# Swaps in a nanobody against DNA topoisomerase IV

The target was DNA topoisomerase IV from Flavobacteriaceae, possibly a single domain of it.

Target sequence: MKKIILLLPLLLLMSCYNVERNCAAFKTGKFKFEYNVNGVKKTTFFERNDSIEIETFDGKTDTASIRWVNDCEYILRKLHPKNKAEEKAIDMKILTTSKNSYTFEFGMVGLDTKQKGTVTKISD

Starting nanobody, numbered sequentially rather than by an antibody scheme: QLQLVESGGGLVQAGGSLRLSCTASGSALLMGWFRQGPGKEREFVAVINTGDGKTYYVDSVKGRFTISRDNAKNTLYLQMNSLKSEDTAVYYCAAMPGPSPLGLYWGKGTRVTVSS

Predicted starting complex, target first:
Amino acid sequence: MKKIILLLPLLLLMSCYNVERNCAAFKTGKFKFEYNVNGVKKTTFFERNDSIEIETFDGKTDTASIRWVNDCEYILRKLHPKNKAEEKAIDMKILTTSKNSYTFEFGMVGLDTKQKGTVTKISD
Amino acid sequence: QLQLVESGGGLVQAGGSLRLSCTASGSALLMGWFRQGPGKEREFVAVINTGDGKTYYVDSVKGRFTISRDNAKNTLYLQMNSLKSEDTAVYYCAAMPGPSPLGLYWGKGTRVTVSS
């Protein structure tokens, strides 16, 4: 019985670590992102479905299209850009997942600047 | 609303220098400079990550332009050295407070003219 603890529990417990939809659990839903700028805590809320992310910042709402390049990476593009600069895409990569949160990095497509953060899923 | 106000543009001879400033009403994760030359689309110039201070430049300005920031004053700078006629443009301050396209904010721009 105790000899099986090392082999069988590892296999059974690893089913939680090997869930094929770790990133997939975060493809849709309602989310918040908290970040610090100059020592001030800020919060952004957003929601995603299969094709659109809806974002609210400073009381205003806008939309971006979503293109998943793999299970854990997607590209955001503003749906109603006002100029060429607003047409630039944002590359979002999910790095780690937990039960109700994920860590990510992002940057503009074609730039090597990366920011990292943590997103909390609020609801489905 | 994040407000961005550029200043420091003007007329300068080729080979000269100019420093642009952008005062922000708040902080952002990324801040940068774009420019729009005559008859051209707005293009990327430089960006700074406000968290770790890393900078990136378009190849055409590398070694000539330096982006920097004063966190205490919420002020972004672009030091432009060895100016060329092709640097003639309206220069725009830009800021991304959060991780989404919705958070990309623009100033009204400041004109830089480089005479040959």

All the structures and binding outcomes here were computed, and none came from an assay.

1. When M96L went into the starting design, the initial template, predicted affinity for the target held. The methionine had only grazed the target's I90, F106 and M108. Leucine settled against F106, but the binder's P99 came off that same ring, so one hydrophobic contact may simply have replaced another. The template kept M96.

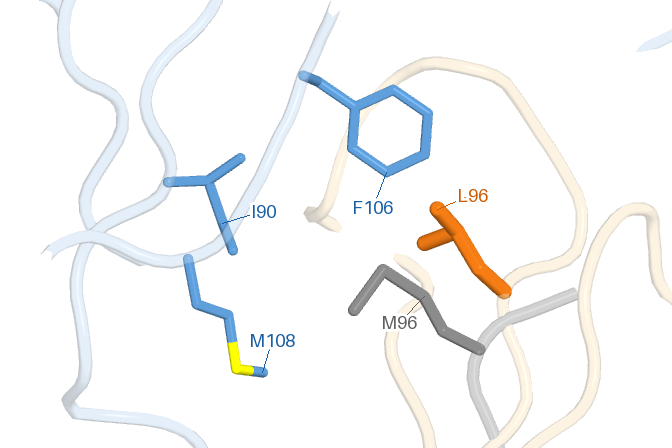
M96L beside target I90, F106 and M108, with the old side chain gray, the new one orange and the target's residues blue. Here and below, any dashes link polar atoms that lie close in one sampled model; the description keeps to bonds found in a majority of the models.

2. In a word, the prediction for P97W with L102R was neutral. Arginine preserved the leucine's contacts with target E55 and D62 and added a salt bridge to D62. Tryptophan lay against target Y35 but gave up the proline's backbone hydrogen bond to it, along with the contact with target F57. Gains and losses may have cancelled, and neither swap was kept.

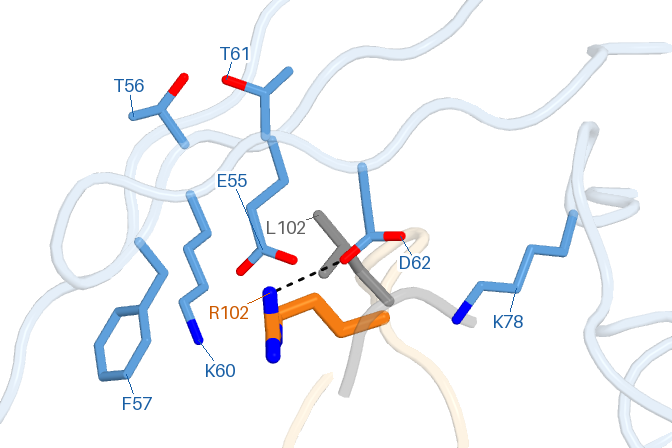
L102R with nearby target residues, including E55, F57 and D62.

3. As a variant of the template, Y56R was predicted to be an equally effective binder. The tyrosine had rested on target D112 and T113, whereas arginine concentrated on D112, forming a salt bridge and a hydrogen bond to its backbone. Charged groups must shed water to pair, which could explain the lack of benefit. Y56 stayed.

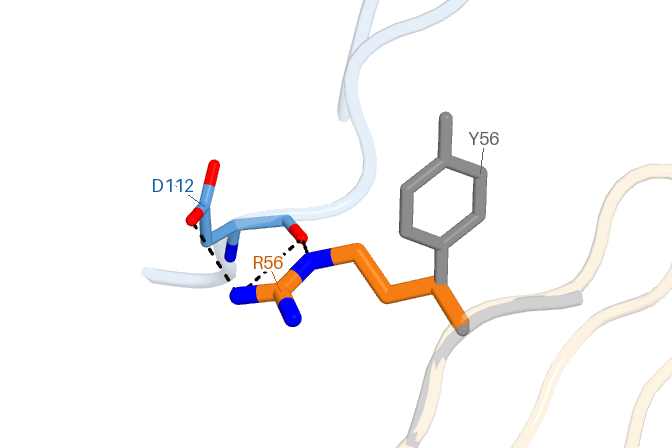
Y56R beside target D112, with the old binder laid onto the new pose.

4. With S27T in the binder, computed affinity stayed about level. Serine and threonine both touched target V37, and the extra methyl group found no new partner, so the template was unchanged.

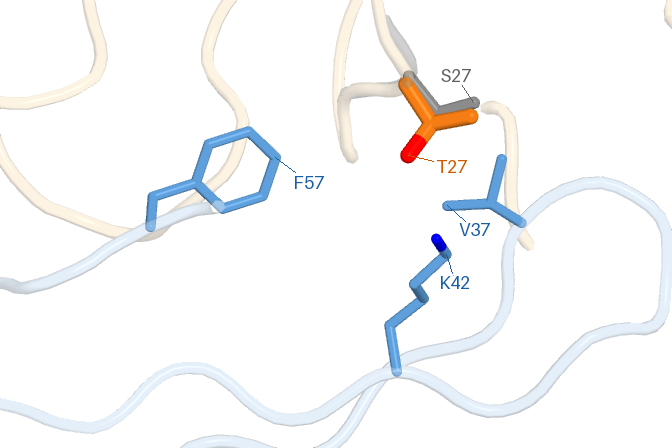
S27T near target V37, K42 and F57, with the old binder superimposed on the new pose.

5. If I had to sum up the modelled effect of N49D, I'd say neutral. Aspartate retained the hydrogen bond to target Q115, though not the asparagine's close packing against it. Either side chain can accept a hydrogen bond, which was perhaps enough. N49 remained.

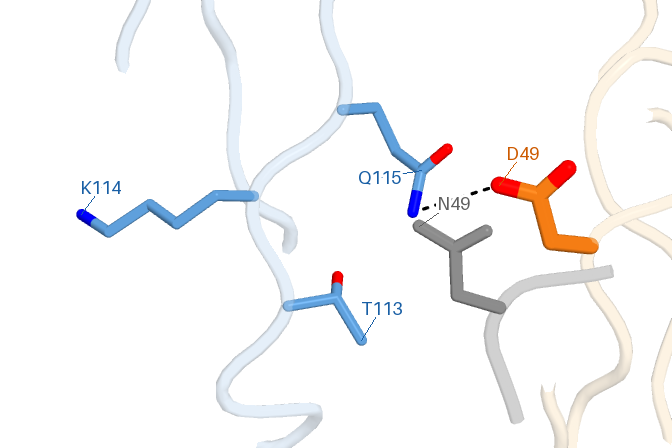
N49D beside target T113, K114 and Q115.

6. The G98D variant was expected to bind about as well as the template. Glycine had just brushed target Y35, while aspartate reached the target's Y35, T44 and F57. However, its negative charge sat near target E55, and the binder's P97 lost its backbone hydrogen bond to Y35. Those costs plausibly offset the added contact, and the swap was dropped.

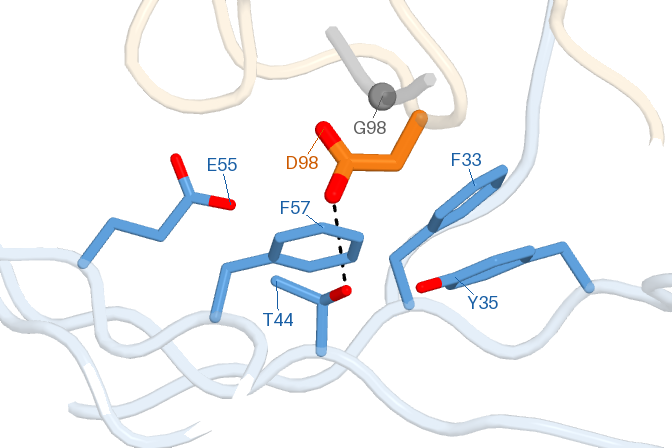
G98D among target F33, Y35, T44, E55 and F57.

7. When G98Y went in, predicted affinity rose sharply. Where glycine had offered almost nothing, tyrosine met the target's F33, Y35, Q115 and K116 and hydrogen-bonded to the K116 backbone. The nanobody shifted, and its P99 gained a backbone hydrogen bond to target T44. A large, uncharged ring seemed to suit this partly aromatic surface, and the variant became the template.

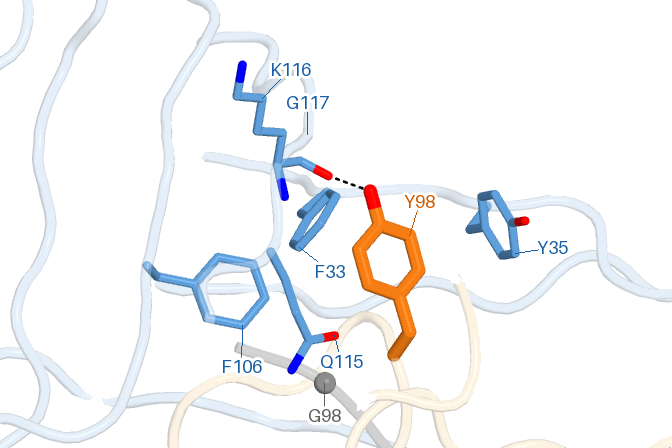
G98Y with surrounding target residues, including F33, Y35, Q115 and K116.

8. My word for the computed result of M96L with Y98A would be worse. Alanine touched target T44 but lost the tyrosine's packing and hydrogen bond, while position 96 moved from target M108 to F106. Since M96L had been neutral earlier, I suspected the missing ring, although this pair could not separate the two swaps. Neither was kept.

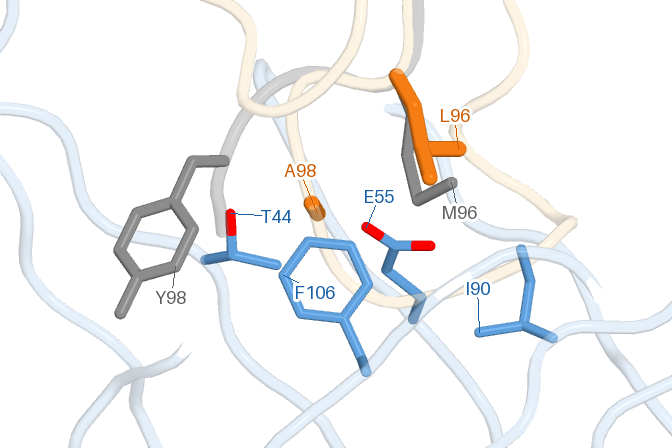
Y98A and M96L near target T44, E55, I90 and F106, with the old binder laid onto the new pose.

9. As a variant, K54N matched the template in predicted binding. Neither lysine nor asparagine made steady contact with the target, so there was presumably little to gain or lose. K54 stayed.

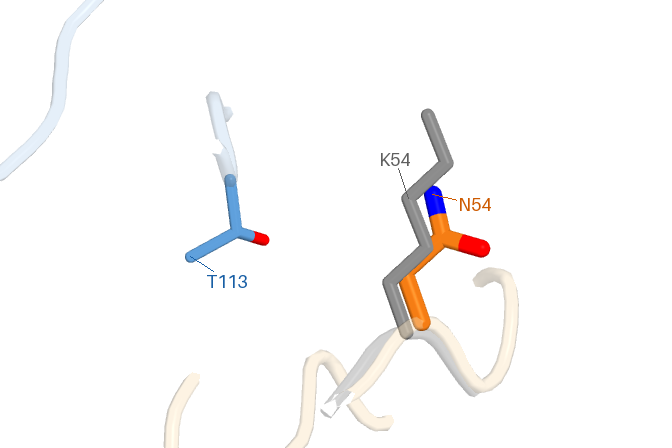
K54N shown with target T113.

10. Putting L29F into the binder raised its modelled affinity. In this template the leucine only skimmed target Q115, whereas phenylalanine sat against both Q115 and target F106. The binder's G103 lost a backbone hydrogen bond to target E55, but the larger ring's reach apparently outweighed that. F29 joined Y98 in the template.

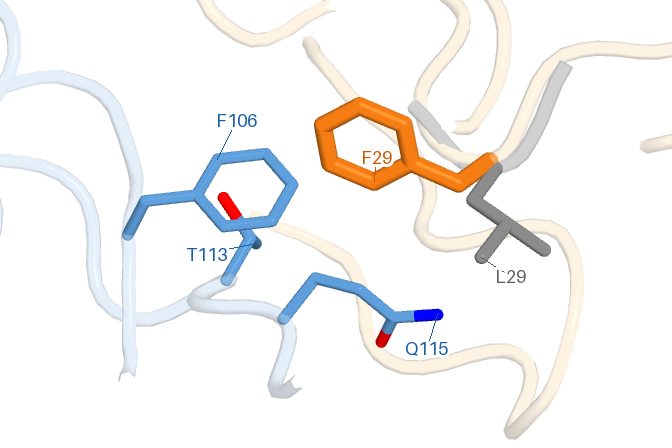
L29F beside target F106, T113 and Q115.

11. The prediction for L30F, in a word, was better. Leucine had leaned on target T113 alone, while phenylalanine spread across the target's G107, M108, T113, K114 and Q115. Next door, the binder's F29 gained target F33 and Y35 and a backbone hydrogen bond to Q115, as its Y98 let go of F33 and Q115. The flat ring probably helped seat the whole loop, and F30 was carried forward.

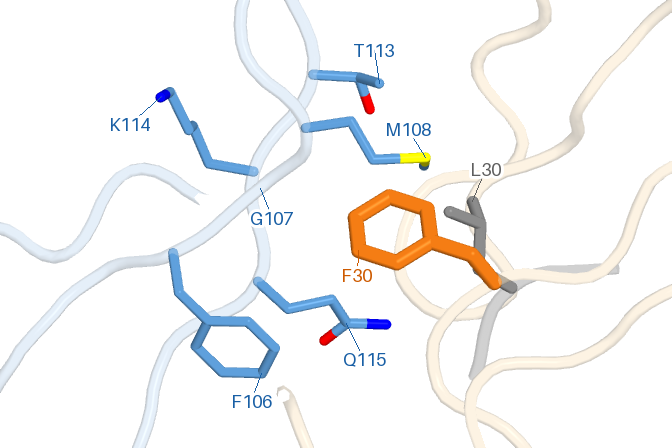
L30F against target F106 to M108 and T113 to Q115.

12. Compared with that template, N49H was a weaker predicted binder. Asparagine had by now been hydrogen-bonding to target T113, Q115 and the K114 backbone, and histidine kept only the bond to Q115. The binder's F29 and F30 also lost contacts, suggesting that the bulkier ring fitted this polar spot poorly and unsettled its neighbours. N49 was retained.

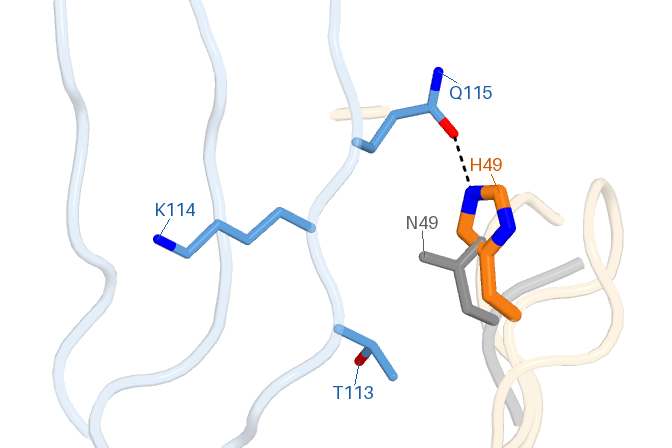
N49H beside target T113, K114 and Q115.

13. When F29W went into the binder, expected affinity held. Tryptophan kept the target's F33, F106 and Q115, including the backbone hydrogen bond, and exchanged target Y35 for K116. The extra bulk appeared to redistribute the packing without improving it, so F29 stayed.

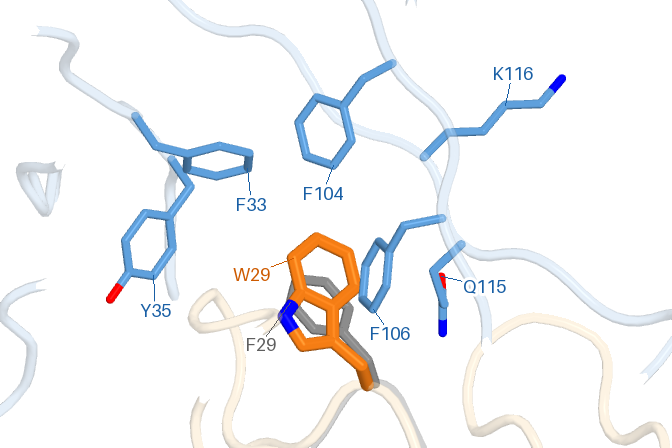
F29W among target F33, Y35, F104, F106, Q115 and K116.

14. If I had to give P97A with L102G one word, going by the prediction, it would be better. Both positions actually lost contact. Proline had rested on target F57, and leucine on target E55, D62, A64 and L76, with a backbone hydrogen bond to E55, yet their replacements scarcely reached the target. The pose shifted, bringing binder F29 to target V37, binder F30 to target F106 and binder F34 to target M108. The local contacts did not explain the gain, though a more flexible loop may have let the nanobody reseat. Neither swap could be credited alone, and both entered the template.

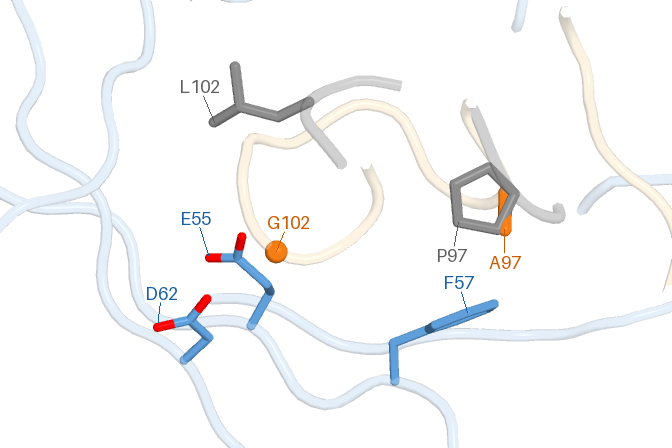
L102G and P97A near target E55, F57 and D62, with the old binder superimposed on the new pose.

15. The A28V variant was computed to bind about as well as the new template. Valine, like alanine, made only glancing contact with target V37, so its added bulk seemed to go unused. It was not adopted.

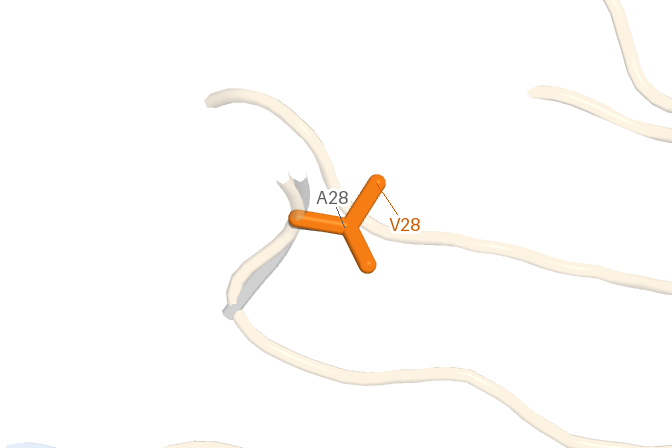
A28V, with no target residue close enough to be drawn.

16. With Y98A put in on its own, predicted affinity fell. In the current pose the tyrosine lay against target F33, T44, E55 and F57, and alanine held on to F57 only. This isolated the value of the large side chain, which evidently still mattered although most of its partners had changed. Y98 stayed.

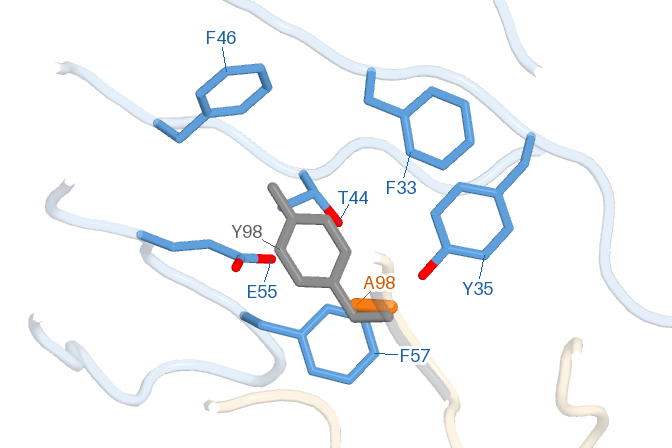
Y98A among target F33, Y35, T44, F46, E55 and F57.

17. In a word, the modelled outcome of F30Y with M96L was worse. Tyrosine hydrogen-bonded to target T113 but surrendered the phenylalanine's contacts with target F106, G107, K114 and Q115. Leucine reached only target I90, where methionine had also covered F106, G107 and M108. Lost packing probably outweighed the new hydrogen bonds. Either swap could have been responsible, since M96 was now much more engaged than at the start, and both were dropped.

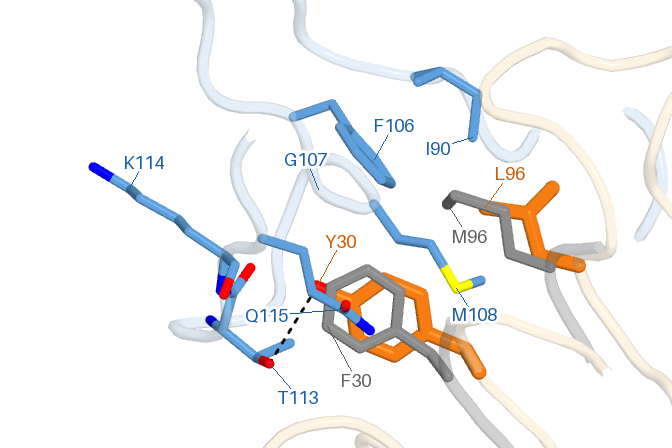
F30Y and M96L with target I90, F106 to M108 and T113 to Q115.

The best design overall was variant 14, carrying L29F, L30F, P97A, G98Y and L102G. It was predicted to bind far better than the starting nanobody, and its interface was modelled with confidence.

Final sequence: QLQLVESGGGLVQAGGSLRLSCTASGSAFFMGWFRQGPGKEREFVAVINTGDGKTYYVDSVKGRFTISRDNAKNTLYLQMNSLKSEDTAVYYCAAMAYPSPGGLYWGKGTRVTVSS

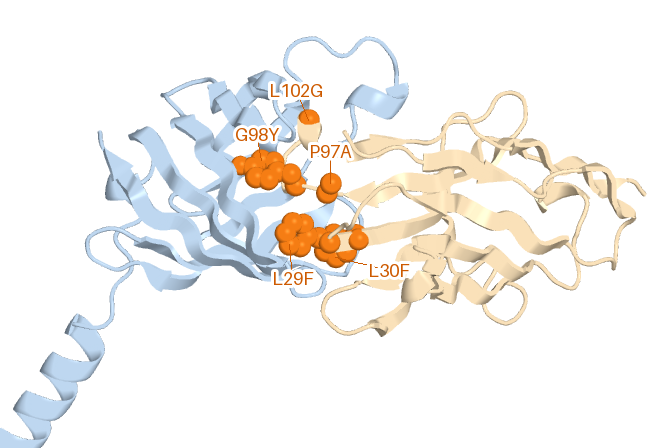
The whole final complex, with the target pale blue, the binder pale orange and the side chains that differ from the start as orange spheres.

Against this target, the predictions favored aromatic side chains at binder positions 29, 30 and 98. Tyrosine at 98 gave the largest gain and ended up against target F33, T44, E55 and F57. Phenylalanine at 29 suited the patch of target F33, Y35, V37 and F106, with tryptophan no better, and phenylalanine at 30 spanned target F106, G107 and T113 to Q115.

Around those rings, the predictions favored a compact polar residue at binder position 49, where asparagine bonded to target T113, K114 and Q115, and the small residues A97 and G102 taken as a pair. The binder's M96, P99, P101 and L104 supplied further nonpolar contact. The swaps to avoid were alanine in place of Y98, histidine at 49, and F30Y combined with M96L. Variants that added salt bridges to target D62 or D112, or altered the peripheral binder positions 27, 28 and 54, brought no predicted gain.